Client: The target is the phage PhiH1 repressor protein from Haloferacales: MTKSDDAILELLSECGIAIPPRAIAFNIQNVSRPTIDRRLPKLERAGLVSRYDDPQGYTEITDRGRAYLAGEVDADDIEDFEE

The starting nanobody, numbered sequentially, is: QVQLVESGGGLVQAGDSLRLSCAASGRTSSIVVMAWFRQAPGKEREFVAAIFWRGGFTYYADSVRGRFTISKDNAKNTVNLRMNSLKSEDTAIYYCAALDASTRGRFLLSGEGYYWGQGTQVTVSS

A model of the two together, with the target as the first chain:
């Protein structure tokens, strides 16, 4: 988990709906679009976000992602999915 | 169960500014997004701008970015669209829209699942 991951999850938690990567990048000043593109697949593998194929690229936070932000998910369990 | 009433439309000249307002009433507590869409004659409805009720995050269509500003007043359950540097291409019916995260249509730009106002006409003469 990185600082960018936390920023992405916090934004998606406040949105409450699926948004495209452009909207994620637009609202996080310190995270580049290439970084978002690299991190979203990893967050999905960890079960923290859901990514859609139609409409393509739309992303929303999952219940597990919200639990992570609330400190209810052990970070060690999450890091097993970062590769 | 959400009612939306737009106001502020009218006839203006290219280069002018205009402010639209939208008042939301009814079951507003679960609204997550307020947005503006527009429809020009003979064209499909298109997204203009959105604001998220929590956090105040925004998003704009490329055609209006830098010219239009969406804002909200939480106390009045209203959203405003300030439109600067208007062009004839901005002529359209402007619709206020609201998205409730507990219902269908959970995608920001799709238009599906939004509650819709009746629309307000904006006409920009050149």
């Amino acid at each position: 988990m990185t600082k960018s991951d936390d920023a992405i999850l916090e934004l998606l938690s406040e949105c409450g709906i699926a948004i495209p990567p452009r909207a994620i990048a637009f609202n996080i000043q310190n995270v580049s679009r290439p970084t978002i593109d690299r991190r979203l697949p990893k967050l999905e593998r960890a079960g923290l976000v859901s990514r859609y194929d139609d409409p393509q690229g739309y992303t929303e936070i999952t219940d597990r992602g919200r639990a992570y932000l609330a400190g209810e998910v052990d970070a060690d369990d999450i890091e097993d999915f970062e590769e | 169960q959400v009612q939306l009433v737009e106001s502020g439309g009218g006839l203006v000249q290219a280069g002018d500014s205009l402010r639209l307002s939208c008042a939301a009433s009814g079951r507003t507590s679960s609204i997550v997004v307020m947005a503006w869409f527009r429809q020009a004659p003979g064209k499909e409805r298109e997204f203009v701008a959105a604001i998220f009720w929590r956090g105040g995050f925004t998003y704009y269509a490329d055609s209006v970015r830098g010219r239009f500003t969406i804002s909200k007043d939480n106390a009045k359950n209203t959203v405003n669209l300030r439109m600067n540097s208007l062009k004839s291409e901005d002529t359209a019916i402007y619709y206020c829209a609201a998205l409730d995260a507990s219902t269908r249509g959970r995608f920001l730009l799709s238009g599906e699942g939004y509650y819709w106002g009746q629309g307000t006409q904006v006409t920009v003469s050149s």

Consultant: All structures and binding effects here come from computation rather than measurement.

Client: What do the nanobody's R106->N and L109->G do? In CDR3, R106 hydrogen-bonds backbone to backbone with target A18, and L109 rests against target Y58.

Consultant: The modelled interface deteriorates sharply, leaving no dependable pose. Glycine removes a hydrophobic side chain and may loosen the loop, though either substitution could be responsible.

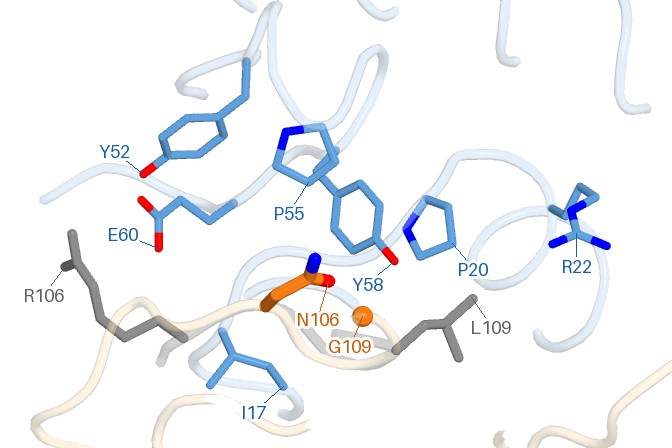
R106->N and L109->G overlaid on the earlier pose near target P20 and Y58, with old side chains gray, new ones orange and target residues blue. Each close-up shows one of several predicted models, with close polar atoms joined by dashes; only those that persist from model to model count as bonds in the text.

Client: And F57->Y with F107->K? F57, in CDR2, touches target L11, E14 and N27, while F107 meets target A18, Y52, P55 and Y58.

Consultant: This variant is predicted to bind far more weakly, and its position is uncertain. A charged lysine plausibly suits that largely hydrophobic patch poorly.

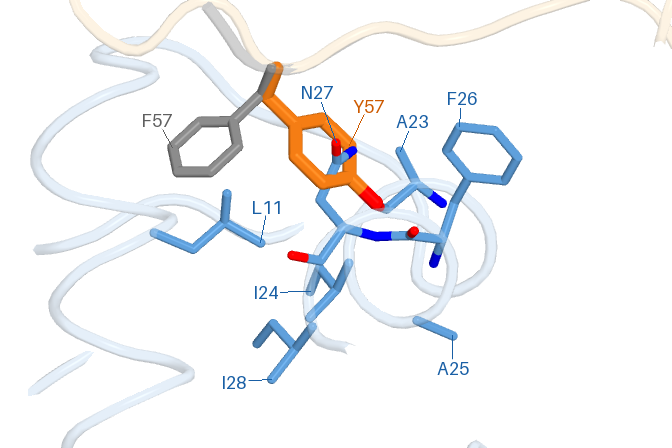
F57->Y overlaid on the earlier pose near target L11 and N27.

Client: How about G55->F, T58->R and L108->P? G55 grazes target E14, and T58's backbone bonds to target N27. L108 contacts target I17 and I19 and shares a backbone hydrogen bond with target A18.

Consultant: The modelled interface deteriorates, and the new contacts are unclear. Proline lacks an amide hydrogen and could disrupt the backbone pairing, but its effect isn't isolated.

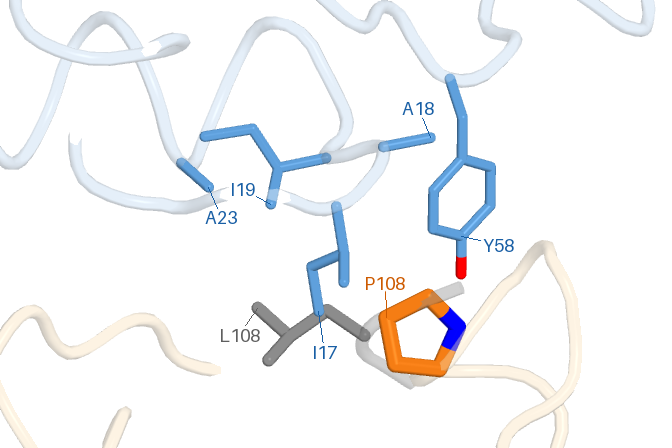
L108->P beside target I17, A18 and I19.

Client: What about G55->A, beside target E14, with F107->Y, at the patch around target Y52?

Consultant: Predicted binding is essentially unchanged, so the starting sequence remains the working design. A55 now rests on target E14, and Y107 keeps all four of phenylalanine's partners, suggesting either ring fits.

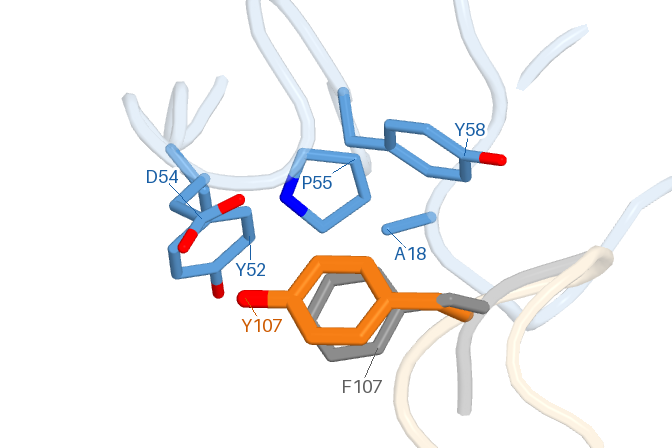
F107->Y among target A18, Y52, P55 and Y58.

Client: The next round has R106->M and L108->R, at both residues that pair with target A18's backbone.

Consultant: Weaker binding is predicted, with no reliable placement. Arginine may be ill suited to the target isoleucines that L108 covers.

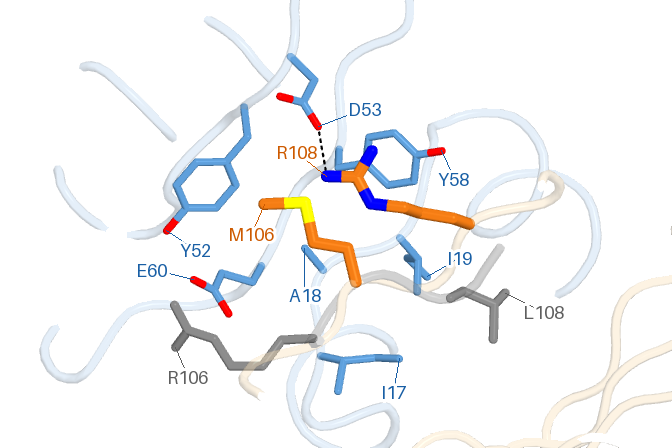
R106->M and L108->R near target I17, A18 and I19.

Client: Suppose F57->Y, against target L11, E14 and N27, comes with A101->S, at a CDR3 position without lasting contact?

Consultant: The modelled interface improves, and this becomes the working design. Y57 keeps the same partners, S101 stays free, and the nanobody's G105 gains a backbone hydrogen bond to target E60. Neither substitution can take sole credit, but tyrosine's acceptability here points to F107->K as the earlier problem.

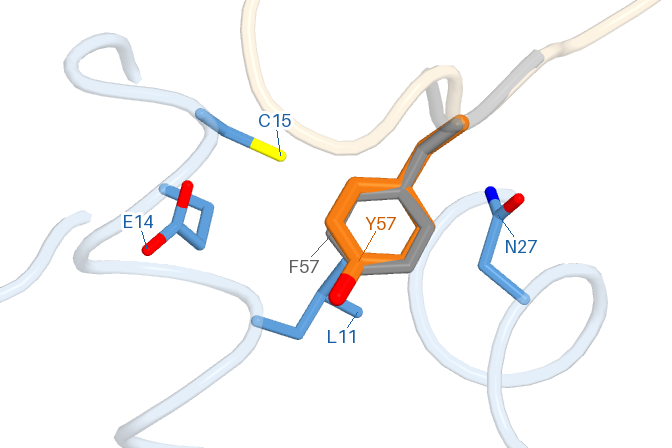
F57->Y beside target L11, E14, C15 and N27.

Client: And R106->K with L108->T? Both old residues now touch target I17 and bond to target A18, with L108 also reaching target I19.

Consultant: The pair is predicted to bind more weakly and finds no convincing pose. Lysine preserves the charge, but the smaller, polar threonine probably covers the isoleucines less well.

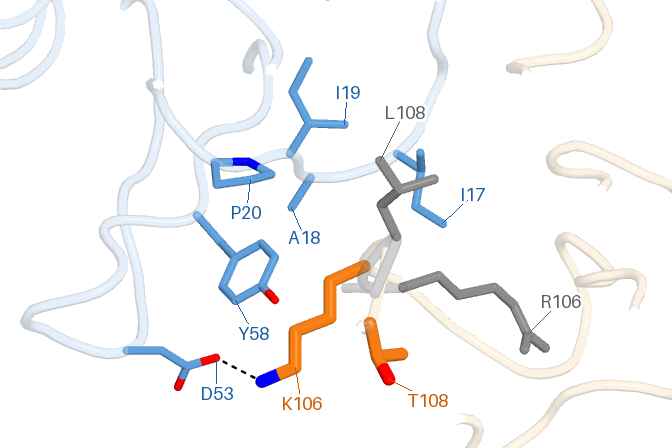
R106->K and L108->T near target I17, A18 and I19.

Client: What of R104->Y and R106->Y? R104 touches target E60 and T62, bonds to target I61's backbone and forms a salt bridge with target D63, though close to the positive target R66. R106 lies against target I17 and A18.

Consultant: The modelled interface deteriorates greatly, and the arrangement is unresolved. Tyrosine cannot form that salt bridge, and two rings may crowd the loop.

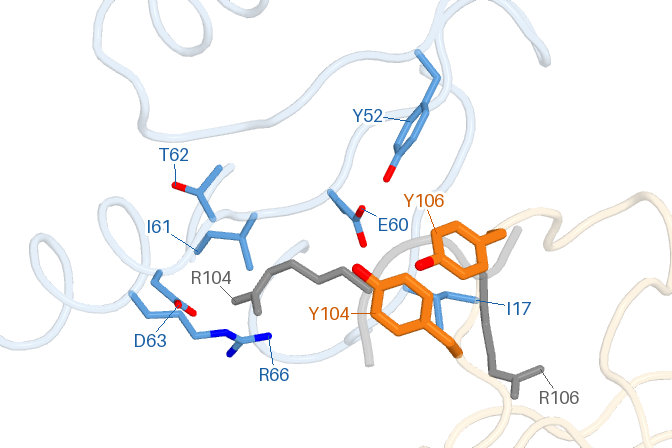
R104->Y and R106->Y overlaid on the earlier pose near target I17, E60 and D63.

Client: How do V32->L, W53->L and S110->V fare? V32, in CDR1, only brushes target C15 and I17, and the others have no consistent contact.

Consultant: They are predicted to bind more tightly, and all three enter the working design. L32 settles against target G16 and I17, V110 skims target P55 and Y58, and L53 stays clear. The bond from G105 to target E60 disappears. Extra hydrophobic coverage may explain the gain.

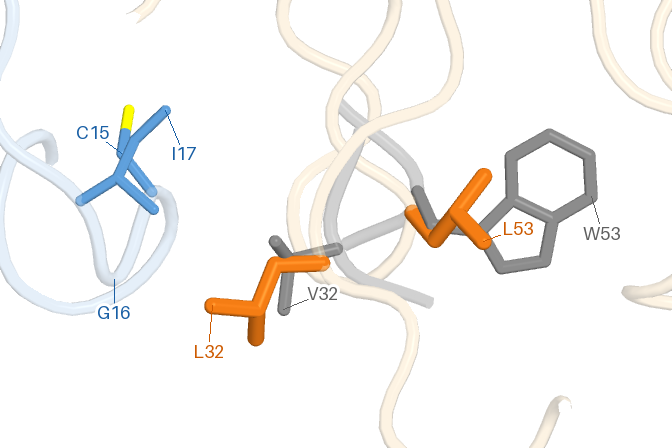
V32->L and W53->L, with target C15, G16 and I17.

Client: Consider F107->I and L109->G. F107 occupies the patch around target Y52, and L109's backbone now bonds to target Y58.

Consultant: Predicted binding is much weaker, with no trustworthy pose. Isoleucine may not replace a flat ring, and glycine may again leave the loop too flexible.

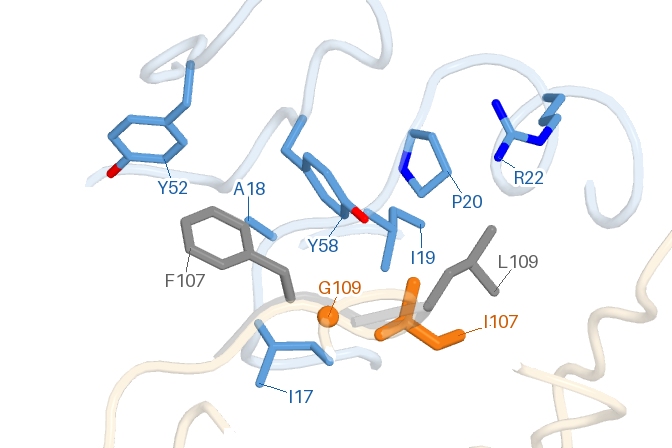
F107->I and L109->G near target A18, Y52 and Y58.

Client: What about F52->Y, T58->Y and R106->Y? F52, in CDR2, sits against target C15, I17 and I19. T58 bonds to target N27, and R106 to target A18.

Consultant: There is a large deterioration in the modelled interface, whose contacts cannot be read reliably. A hydroxyl at nanobody position 52 might be awkward among nonpolar neighbours, but R106->Y also appeared in an earlier setback.

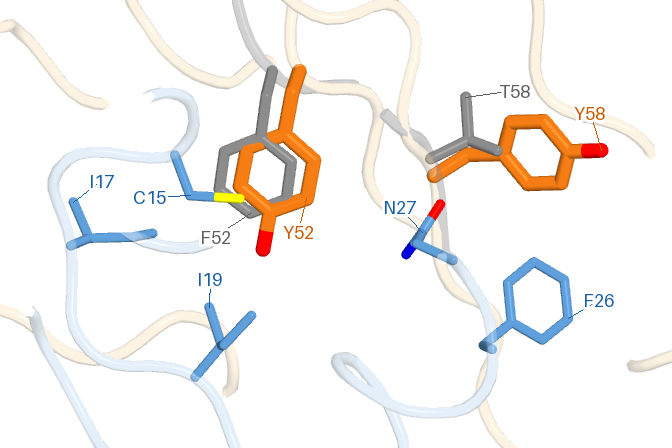
F52->Y and T58->Y near target C15, I17, I19 and N27.

Client: And F52->L, at that same hydrophobic cluster, with L109->F, at the residue bonded to target Y58?

Consultant: This too is predicted to bind far more weakly, without a settled pose. Remaining hydrophobic apparently isn't enough, so shape probably matters at one or both sites.

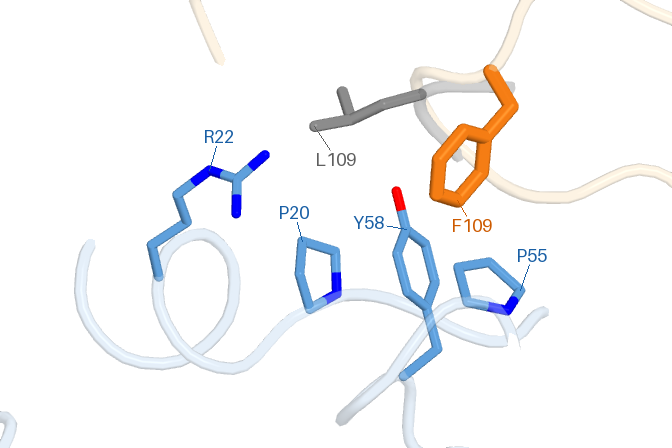
L109->F overlaid on the earlier pose near target P20, R22, P55 and Y58.

Client: Next come L53->W, R104->K and L109->D. L53 and R104 currently lack steady partners, while L109 bonds to target Y58.

Consultant: The modelled interface deteriorates markedly. None of the new residues holds a contact, and CDR3 shifts: R106 moves onto target Y58 and F107 onto target I17 and I19, both leaving target A18. L32 also loses target G16. Aspartate in place of a hydrophobic side chain plausibly dislodges the loop.

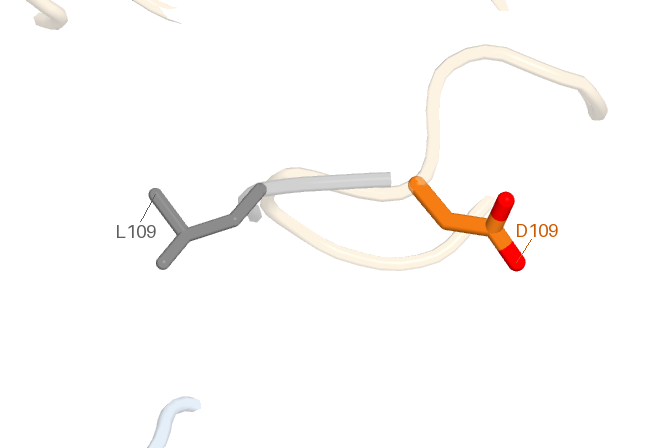
L109->D, with the old binder overlaid on the new pose and no target residue close enough to draw.

Client: What happens with T103->S and G111->P? Neither CDR3 residue has a persistent target contact.

Consultant: Tighter binding is predicted, and both join the working design. Neither new residue engages the target, so contacts don't explain the result. Proline might steady the loop.

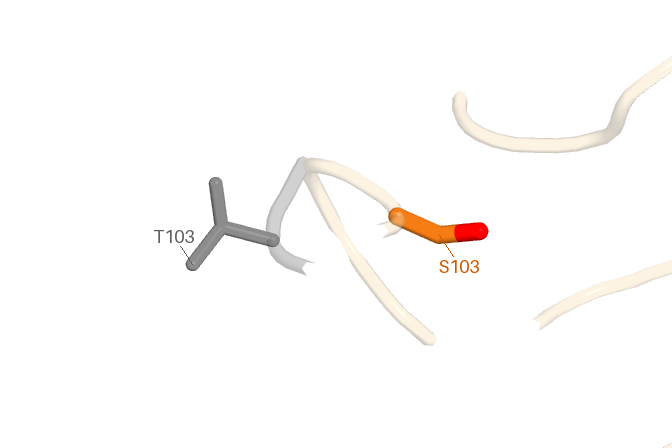
T103->S, with no target residue close enough to draw.

Client: How about F52->Y, Y59->L and L108->V? F52 and L108 both cover target I17 and I19. Y59, in CDR2, hydrogen-bonds to target R22 and lies against target R22, A23 and F26.

Consultant: The variant is predicted to bind much more weakly, and its pose is doubtful. Leucine gives up Y59's ring and hydroxyl, valine shortens L108's reach, and F52->Y again accompanies a loss. Any could contribute.

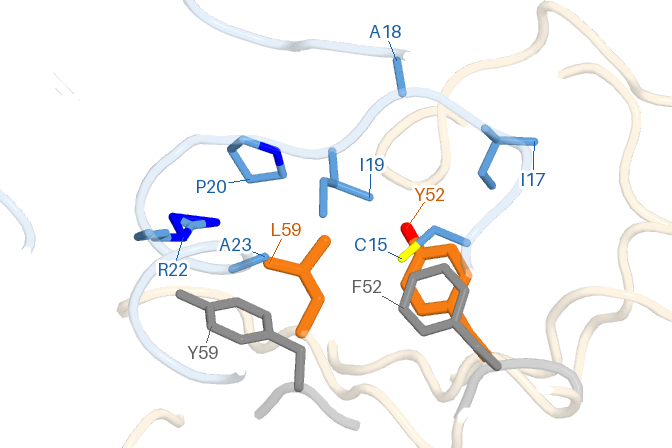
F52->Y and Y59->L near target I17, I19, R22 and A23.

Client: And Y57->I, Y59->F and R106->E? Y57 touches target L11, E14 and N27, Y59 bonds to target R22, and R106 meets target I17 and A18.

Consultant: The modelled interface deteriorates substantially. I57 keeps its partners and adds target C15, E106 keeps its contacts, and F59 stays packed but loses the hydrogen bond. L32 also leaves target I17, and F52 leaves target I19. These losses may matter, as may added negative charge near an acidic target.

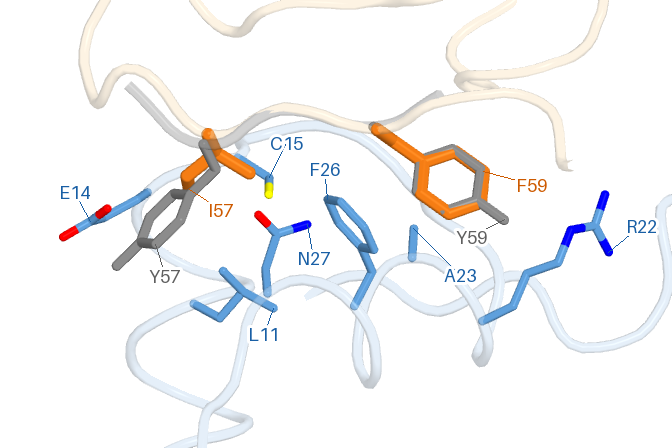
Y57->I and Y59->F near target L11, E14, R22 and F26.

Client: Which design comes out best overall?

Consultant: The one carrying V32->L, W53->L, F57->Y, A101->S, T103->S, S110->V and G111->P. It is predicted to bind far more tightly than the start, although confidence in its interface is only moderate.

Its sequence is: QVQLVESGGGLVQAGDSLRLSCAASGRTSSILVMAWFRQAPGKEREFVAAIFLRGGYTYYADSVRGRFTISKDNAKNTVNLRMNSLKSEDTAIYYCAALDSSSRGRFLLVPEGYYWGQGTQVTVSS

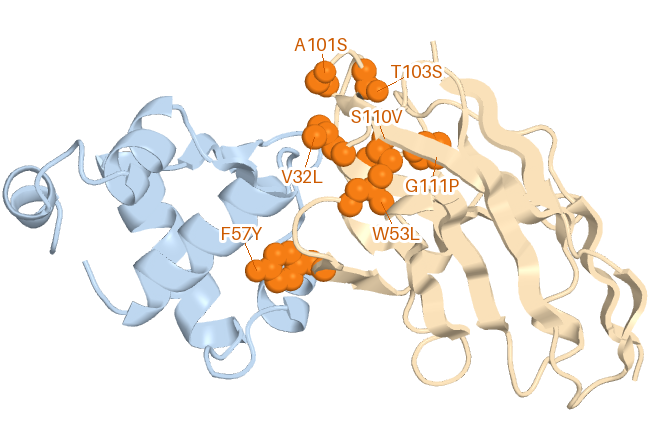
The final complex, with the target pale blue, the nanobody pale orange and side chains that differ from the start as orange spheres.

Client: So what does this target want from a binder?

Consultant: The predictions favor hydrophobic coverage of target I17 and I19 by the nanobody's F52 and L108, with L32 and V33 also meeting I17. They favor backbone pairing of R106 and L108 with target A18, an aromatic ring at nanobody position 107 against target Y52, P55 and Y58, and leucine at 109 against target P20 and Y58.

On the target's helices, the favored arrangement puts the nanobody's Y57 against L11, E14 and N27, its R54 in a salt bridge with E14, and its T58 backbone bonded to N27. Its Y59 offers a hydroxyl to target R22, while its Y60 and R65 flank target F26.

Substitutions always came in groups, so individual preferences remain inferences. Still, the gains came mostly from peripheral changes, and the predictions favor leaving the core alone: avoid replacing the nanobody's F52, Y59 or R106, losing its ring at 107, or shrinking or charging L108 and L109.